# Mutating a nanobody against a Flavobacterium peptidase M41 domain-containing protein

The target is a peptidase M41 domain-containing protein from Flavobacterium.

Target sequence: MEIRTDLERVLWHEVGHLCIDLIEIEDSPDFFVDDLWANYHKIAISEYKWEGGVRMLPSIKFDVLLQDDDKTSFALLGLISGCVFQTLFLKDLLKVPGIGFEDCFCVQQKCGGRGDIRSFLGITSLIRRKYGLNKDFIQFSEKELQHIYYDIITKNQEFLGALHSLISRYTAIVYAVYELSENKDEFKYSLKGNDLDSLKEEVFKLMKVTGFYDAVKELKESIKEKMTEVQKSSTSS

Starting nanobody, numbered sequentially along the chain: QLQLVESGGGLVQAGGSMRLSCAASRNIIFYLMGWHRQAPGKQRELVAKIVGSFTLYADSVKGRFTISRDNTKNTVYLQMNSLKVEDTAVYYCAALDLLEGEYYWGQGTQVTVSS

A model of the two together, with the target as the first chain:
């Protein structure tokens, strides 16, 4: 994969997280997205790694998470969102054959996708242990949730097309800075400041005007309802 | 069709300061913006570039000049401090479309530094 195209893949992944964070922040105004970043490291003559991240502050601790069904449902949805957006880019926009959600991991597993799925499974395991439930009580696997979310997005072609245009422009900015850098073997870039503020504003507006915001909030409430249903079952035992 | 209009040039004494402005006809967030200059009898040279939060300066102006942008005003600035006679030139605003690769240039503004 070309260096610029792999950067775009990483930005699709991180904007997937950003979308959920921006929706959550509307309900939790003490939180904010502090950074969206992309880093490049050359490993060998034909081997490299792009990594990215989105940082929301203050960070949410697991003990706080488990006490708030709303925050837990946002966390679960957020943790699968990076892989869903990355899959949209690779499968639907680039038309790469044979792409599935398990291909979210980079060849060398240096992307964020494996960590996201591990955290998802960790959270669902903690919920199960807390309430003394068997594994069957959780009706959403990470793969089922990914498919449901993917279908919501692919049915909204206005959102997908406009998002593609937006991410392409930010990819061009980050790649231009990479091309101008003195050290092509190791490069770090943070969107902090006006560029991040512009990205957040544009993504949020796009989610609102396309109806994507409401569709995602419905999905989040469905996750929360599944969690509540499980809690009711455990108390009757 | 991006249009660029420079302003703020003129006459200044050596050691003085001057601020150039470049007003763009549309949003500049997705452009690599820059200042170039051409002294009499010399080739046009890069002075400064800005893209996103990244800035780059020619060695001859590093530490004396600062490029900045205001996306809400579609304007790029060049703050020039500790001016020298050798900074005398026509200063041009330039924009590179990062997606299509097209360059756009302003008409230039004269900066003259007197001893």
């Amino acid at each position: 994969m070309e260096i610029r195209t792999d950067l775009e893949r990483v930005l699709w992944h991180e904007v997937g997280h950003l979308c959920i964070d921006l929706i959550e922040i509307e309900d939790s105004p003490d939180f904010f997205v502090d950074d969206l970043w992309a880093n490049y490291h050359k490993i060998a003559i034909s081997e490299y790694k792009w990594e990215g991240g989105v940082r929301m502050l203050p960070s949410i601790k697991f003990d706080v998470l488990l006490q708030d069904d709303d925050k837990t449902s946002f966390a679960l949805l957020g943790l699968i969102s990076g892989c869903v957006f990355q899959t949209l880019f690779l499968k639907d926009l680039l038309k790469v054959p044979g792409i599935g959600f398990e291909d979210c991991f980079c060849v060398q597993q240096k992307c964020g996708g494996r960590g996201d799925i591990r955290s998802f499974l960790g959270i669902t395991s903690l919920i199960r242990r807390k309430y003394g439930l068997n594994k069957d009580f959780i009706q959403f696997s990470e793969k089922e949730l990914q498919h449901i979310y993917y279908d919501i997005i692919t049915k909204n072609q206005e959102f997908l097309g406009a998002l593609h245009s937006l991410i392409s422009r930010y990819t061009a900015i980050v790649y231009a800075v990479y091309e101008l850098s003195e050290n092509k073997d190791e490069f770090k870039y943070s969107l902090k400041g006006n560029d991040l503020d512009s990205l957040k504003e544009e993504v949020f507006k796009l989610m609102k005007v396309t109806g994507f915001y409401d569709a995602v909030k419905e999905l989040k409430e469905s996750i929360k309802e599944k969690m509540t249903e499980v809690q009711k079952s455990s108390t009757s035992s | 069709q991006l249009q660029l209009v420079e302003s703020g040039g003129g006459l200044v004494q050596a050691g003085g300061s001057m601020r150039l402005s470049c007003a763009a006809s549309r949003n500049i967030i997705f452009y690599l913006m820059g200042w170039h200059r051409q002294a009499p009898g010399k080739q046009r040279e890069l002075v400064a570039k800005i893209v996103g939060s990244f800035t780059l300066y020619a060695d001859s102006v590093k530490g004396r000049f600062t490029i900045s942008r205001d996306n809400t005003k579609n304007t790029v600035y060049l703050q020039m401090n500790s001016l020298k006679v050798e900074d005398t030139a026509v200063y041009y605003c330039a924009a590179l479309d990062l997606l299509e690769g097209e360059y756009y240039w302003g008409q230039g503004t004269q900066v003259t530094v007197s001893s």

Every structure and outcome here is a model's prediction, and none comes from an experiment.

1. The starting nanobody is the first baseline, and its Leu99, in CDR3, rests against target Arg169. Briefly, what does p.Leu99Asp do to binding? It has little predicted effect, so the baseline stays. Asp99 only grazes target Arg4 and Ala172 and forms no salt bridge with either arginine, which suggests that the leucine's packing contributes little here.

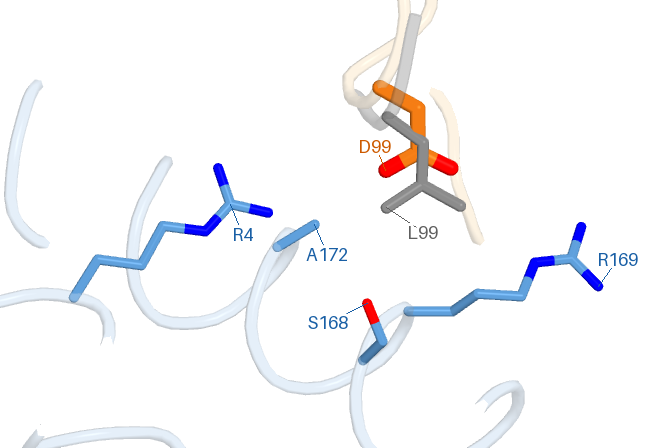
The p.Leu99Asp site, with the old side chain in gray, the new one in orange, and target Arg4, Ser168, Arg169 and Ala172 in blue. Throughout, dashed lines are the polar contacts of just the one model drawn; the text counts only contacts that most of the models share.

2. In CDR1, Ile29 lightly touches target Tyr170, Ile173, Asp195 and Ser198, and Leu32 brushes target Leu180. In CDR2, Phe54 lies against target Val177 and Leu180. Does the p.Ile29Leu + p.Leu32Asn + p.Phe54Pro design lose affinity? Yes, predicted affinity is lost, and the mutations are dropped. No reliable bound structure emerges. Proline may distort CDR2 and remove hydrophobic contact, but its effect cannot be separated from the others.

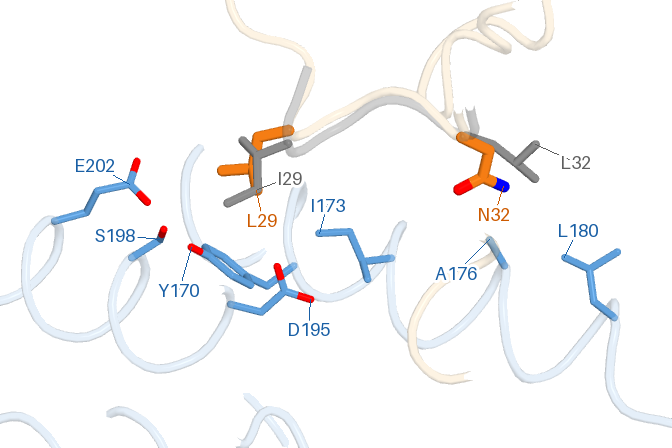
Mutations p.Ile29Leu + p.Leu32Asn, overlaid on the baseline pose near target Tyr170, Ile173, Leu180 and Asp195.

3. Nanobody Phe54 still covers target Val177 and Leu180. Can you tell what p.Phe54Leu does to affinity? It raises predicted affinity, and this design becomes the baseline. Leu54 keeps both partners, while nanobody Lys49 and Leu56 now also press against target Leu180. The smaller hydrophobic side chain may let these neighbors settle closer to the helix.

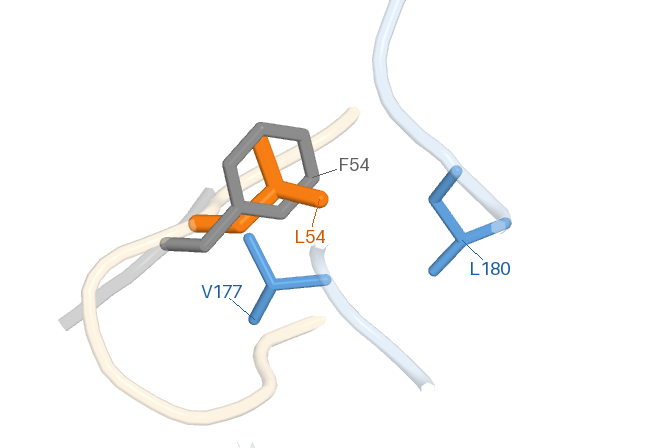
Mutation p.Phe54Leu beside target Val177 and Leu180.

4. Phe30, in CDR1, nestles against target Arg169, Tyr170 and Ile173, while nanobody Lys49 and Leu56 meet target Leu180. Does p.Phe30Asp + p.Lys49Val + p.Leu56Val reduce binding? Yes, it greatly reduces predicted binding, and the baseline stands. The nanobody cannot be placed with confidence. Putting a charge where an aromatic ring was packed is a plausible cause, though either valine could contribute.

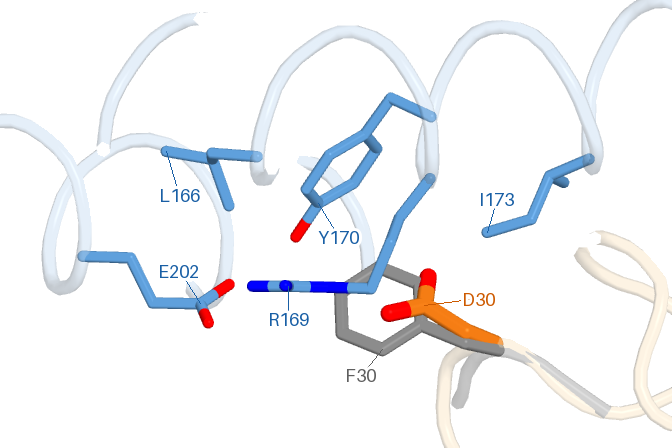
Mutation p.Phe30Asp, overlaid on the baseline pose near target Arg169, Tyr170 and Ile173.

5. In the baseline, nanobody Ile29 leans on target Asp195, and Ser53 in CDR2 makes a backbone hydrogen bond to target Tyr189. True or false: p.Ile29Arg + p.Ser53His changes binding very little? False; predicted binding improves, and both mutations join Leu54 in the baseline. Arg29 hydrogen-bonds to target Tyr170 and lies against target Ser198. His53 trades the backbone bond for packing against target Tyr189, and framework Arg69 loses a salt bridge to target Asp195. Arginine's long polar reach may outweigh these losses, although neither mutation is tested alone.

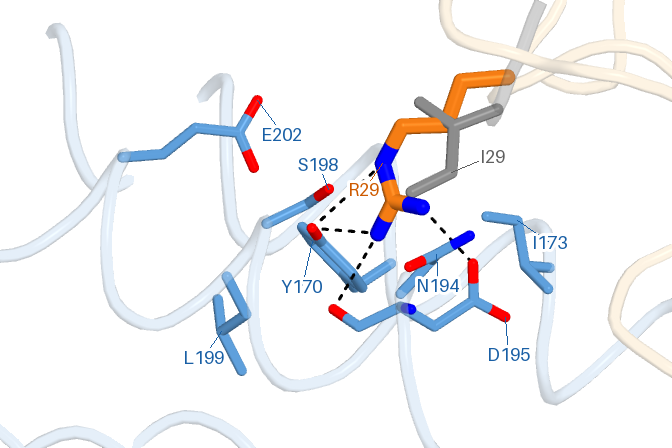
Mutation p.Ile29Arg among target Tyr170, Asp195, Ser198 and Glu202.

6. The ring of nanobody Phe30 contacts target Arg169, Tyr170 and Ile173. Is p.Phe30Ile a gain-of-affinity substitution? No, it sharply reduces predicted affinity and is not kept. There is no dependable pose to inspect, but this single mutation shows that hydrophobicity alone is insufficient. The site probably needs the broad, flat ring, which a branched isoleucine cannot imitate.

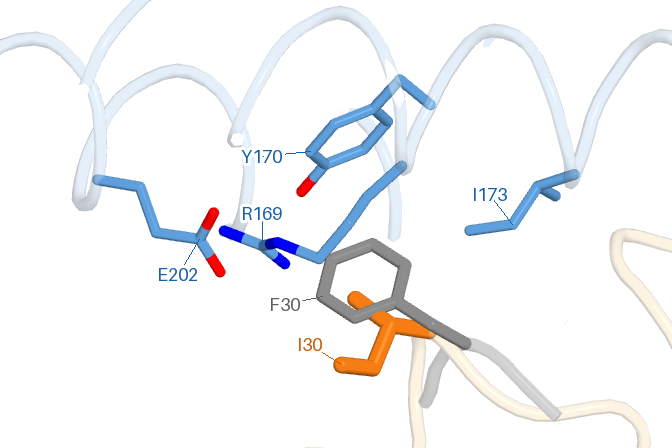
Mutation p.Phe30Ile beside target Arg169, Tyr170, Ile173 and Glu202.

7. Gly52, in CDR2, makes only glancing contact with target Ile173, Tyr189 and Asp195. In brief, how does p.Gly52Phe affect binding? It severely impairs predicted binding, so the baseline is unchanged. The bound arrangement is too uncertain to supply contacts. Perhaps the loop, with His53 and Leu54 following, cannot accommodate a large ring or the loss of glycine's flexibility.

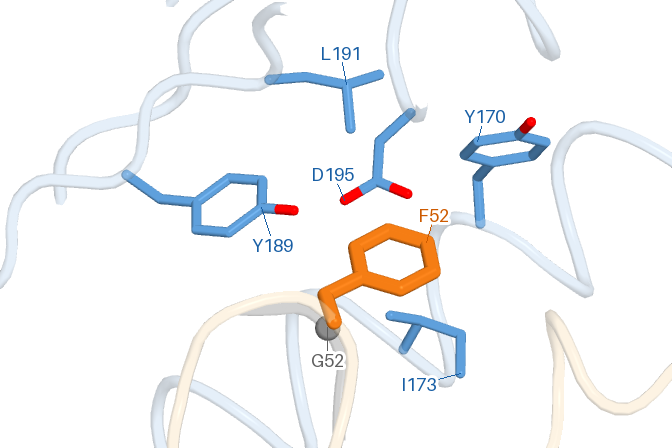
Mutation p.Gly52Phe among target Tyr170, Ile173, Tyr189, Leu191 and Asp195.

8. Nanobody Arg29 hydrogen-bonds to target Tyr170, Phe30 sits against that same tyrosine and its neighbors, and Leu99 now covers target Ser168, Arg169 and Ala172. Does the p.Arg29Lys + p.Phe30Arg + p.Leu99Gly design lose affinity? Yes, much predicted affinity is lost, and the design is set aside. No convincing complex is found. Given design 6, removing Phe30 could be enough, and its replacement would also bring positive charge near target Arg169.

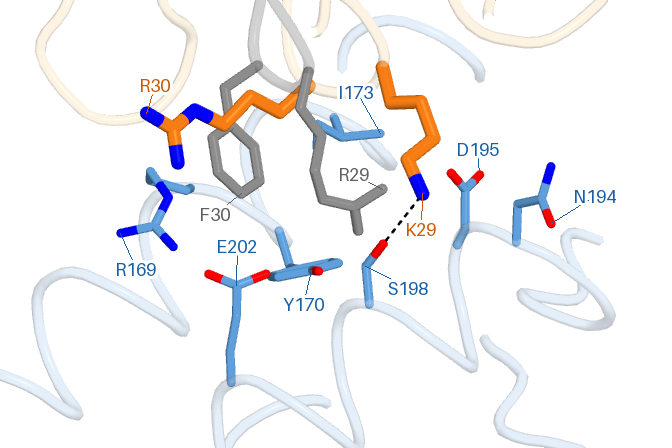
Mutations p.Arg29Lys + p.Phe30Arg near target Arg169, Tyr170, Ile173 and Ser198.

9. Leu98, in CDR3, fits against target Ala172, Ile173 and Ala176. Nanobody Arg29 bonds to target Tyr170, and Leu54 covers target Val177 and Leu180. What would you say p.Arg29Pro + p.Leu54Tyr + p.Leu98Tyr does to affinity? It lowers predicted affinity steeply, and the baseline holds. Without a trustworthy pose, the reasons are guesses: proline cannot make arginine's hydrogen bond, and either tyrosine may be too bulky or polar for its patch.

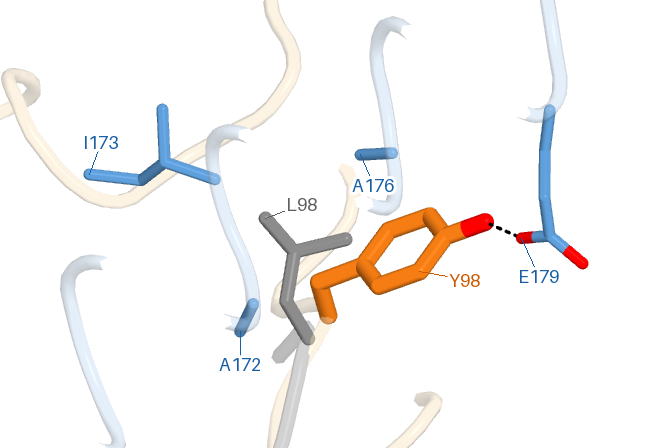
Mutation p.Leu98Tyr beside target Ala172, Ile173, Ala176 and Glu179.

10. Nanobody Val51 touches target Val177, Leu56 meets target Leu180, and Leu99 lies over target Ser168, Arg169 and Ala172. Does p.Val51Ala + p.Leu56His + p.Leu99Phe reduce binding? Yes, modelled binding falls a long way, and nothing is carried forward. The new contacts are unresolved. Less hydrophobic surface at 51, more polarity at 56 or more bulk at 99 could each be responsible.

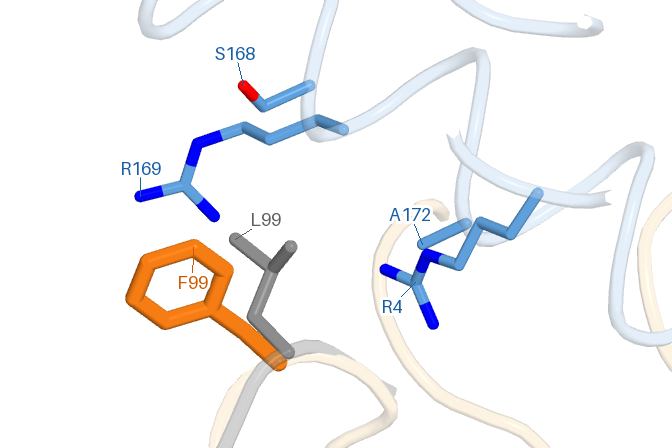
Mutation p.Leu99Phe, overlaid on the baseline pose near target Arg4, Ser168, Arg169 and Ala172.

11. Nanobody Gly52 skims target Ile173, Tyr189 and Asp195, His53 rests on target Tyr189, and Leu54 on target Val177 and Leu180. True or false: p.Gly52Phe + p.His53Ser + p.Leu54Phe changes binding very little? False; predicted binding improves greatly, and this design, which retains Arg29, becomes the baseline. Phe52 packs against target Tyr170, Ile173, Leu191 and Asp195, and Ser53 makes a backbone hydrogen bond to that aspartate. Phe54 holds target Val177 and Leu180, while Val51 gains contact with target Ile173. Design 7 has the same Phe52 and differs only at 53 and 54, so restoring one or both starting residues probably lets the loop seat the ring in space that glycine leaves empty.

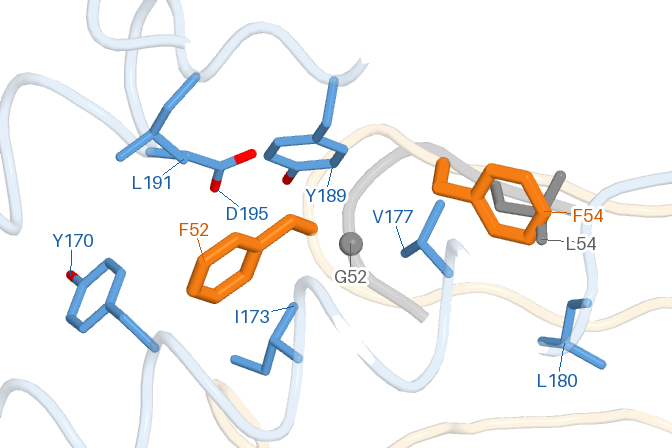
Mutations p.Gly52Phe + p.Leu54Phe with target Tyr170, Ile173, Val177, Leu180, Leu191 and Asp195.

12. Nanobody Leu56 now only brushes target Leu180, whereas Leu98 remains against target Ala172, Ile173 and Ala176. Is p.Leu56Asn + p.Leu98Phe a gain-of-affinity pair? No, it greatly reduces computed affinity, and both leucines stay. The model settles on no clear pose. As in design 9, a ring at 98 may crowd the helix, but both designs carry other mutations.

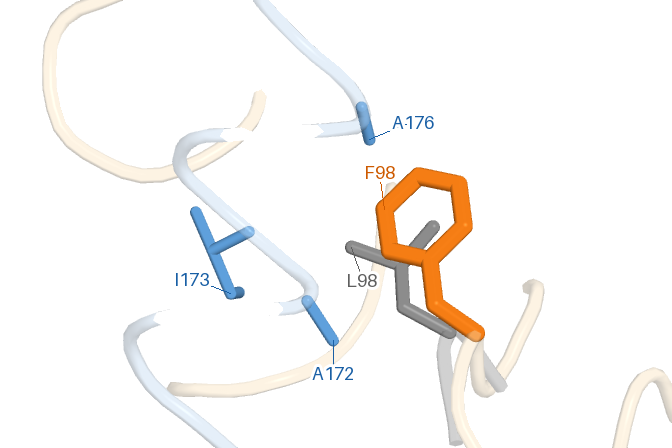
Mutation p.Leu98Phe beside target Ala172, Ile173 and Ala176.

13. In this baseline, nanobody Arg29 has a salt bridge to target Glu202 as well as its hydrogen bond to target Tyr170, and Phe54 covers target Val177 and Leu180. Briefly, what does p.Arg29Glu + p.Phe54Val mean for binding? It strongly impairs predicted binding and is discarded. Glu29 loses both polar links and just grazes target Ile173 and Ser198. Val54 contacts target Val177 and Tyr189 but no longer Leu180. Repulsion from target Glu202 and valine's shorter reach may both matter.

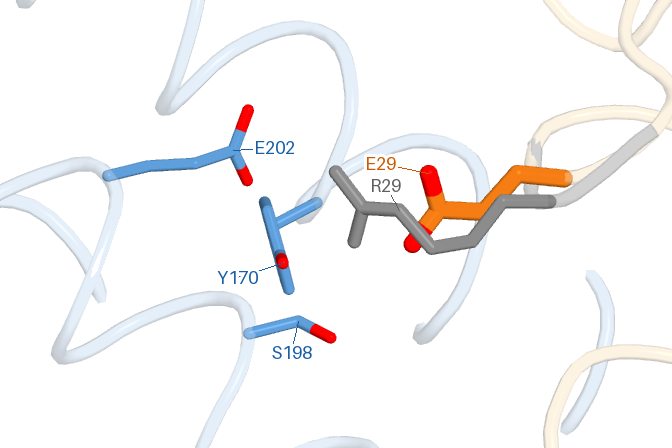
Mutation p.Arg29Glu near target Tyr170, Ser198 and Glu202.

14. Nanobody Arg29 links target Tyr170 and Glu202, Phe52 sits among target Tyr170, Ile173, Leu191 and Asp195, and Leu56 skims target Leu180. Does the p.Arg29Thr + p.Phe52Gly + p.Leu56His design lose affinity? Yes, the predicted loss is large, and the baseline remains. No reliable placement results, plausibly because arginine's polar links and the ring's packing vanish together, with His56 perhaps adding to the cost.

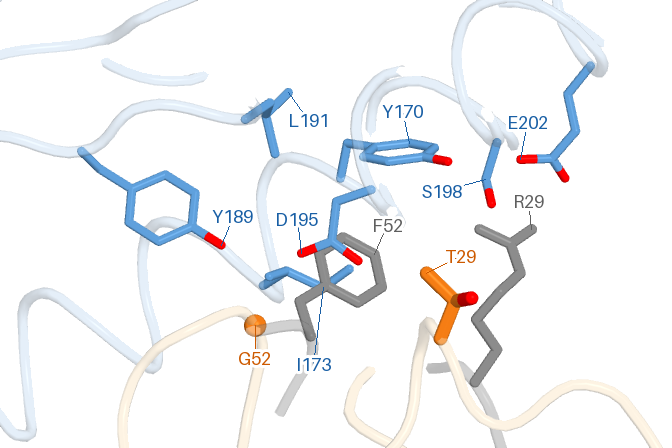
Mutations p.Arg29Thr + p.Phe52Gly with target Tyr170, Ile173, Leu191, Asp195 and Glu202.

15. Again nanobody Arg29 holds target Tyr170 and Glu202, and Phe52 fills the space beside target Ile173 and Leu191. Can you tell what p.Arg29Thr + p.Phe52Gly does to affinity with Leu56 left in place? It lowers predicted affinity greatly, and the baseline is kept. Thr29 and Gly52 make only faint contacts, Ser53 shifts its backbone hydrogen bond from target Asp195 to Tyr189, and Leu99 loses target Ser168. The pair is therefore costly even without His56, probably because such small residues cannot reach their partners.

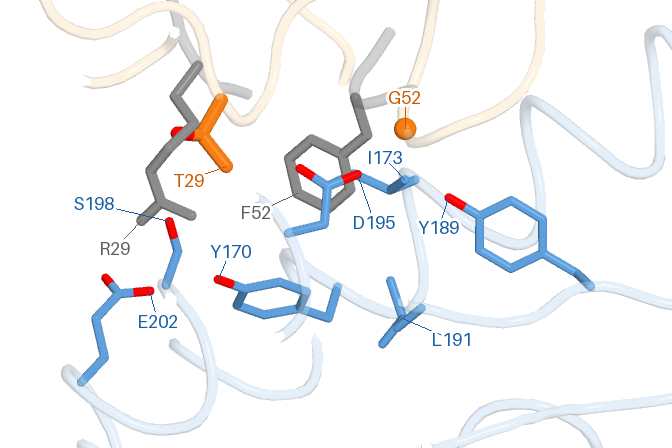
Mutations p.Arg29Thr + p.Phe52Gly with target Tyr170, Ile173, Tyr189, Asp195 and Glu202.

The best overall is design 11, which is predicted to bind far better than the starting nanobody and has a confidently modelled interface. Because positions 53 and 54 have reverted, its net change is just p.Ile29Arg + p.Gly52Phe.

Final sequence: QLQLVESGGGLVQAGGSMRLSCAASRNIRFYLMGWHRQAPGKQRELVAKIVFSFTLYADSVKGRFTISRDNTKNTVYLQMNSLKVEDTAVYYCAALDLLEGEYYWGQGTQVTVSS

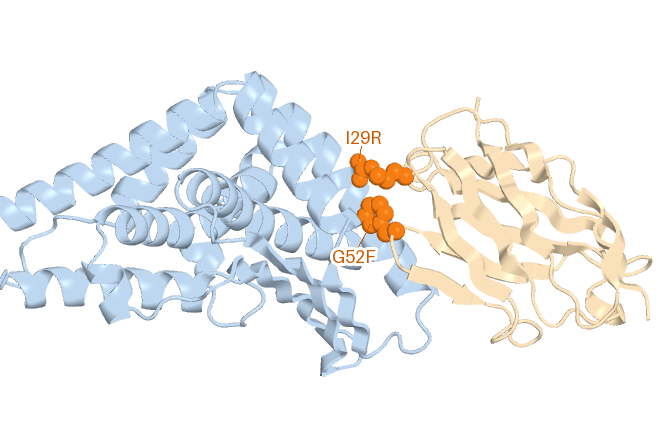
The whole final complex, with the target in pale blue, the nanobody in pale orange, and side chains that differ from the start as orange spheres.

The predictions favor a binder that lays hydrophobic side chains along the target helix from Arg169 to Leu180. Nanobody Phe30, Val51, Phe52 and Leu98 converge on target Ile173, and the clearest single requirement is the ring at 30. Phenylalanine at 52 extends the packing to target Leu191 when Ser53 and Phe54 accompany it. Position 54 suits a sizeable hydrophobic residue over target Val177 and Leu180: leucine does better in the starting loop, while the best design has phenylalanine.

Around this core, the favored design makes polar links from Arg29 to target Tyr170 and Glu202, and from Ser53 and framework Arg69 to target Asp195. Position 99 tolerates aspartate, at least in the starting nanobody.

The predictions argue against replacing Phe30, and against placing Phe52 beside the His53 and Leu54 pair. Less certainly, since these mutations come only in combinations, they disfavor acidic or short residues at 29, proline, valine or tyrosine at 54, and aromatic rings at 98.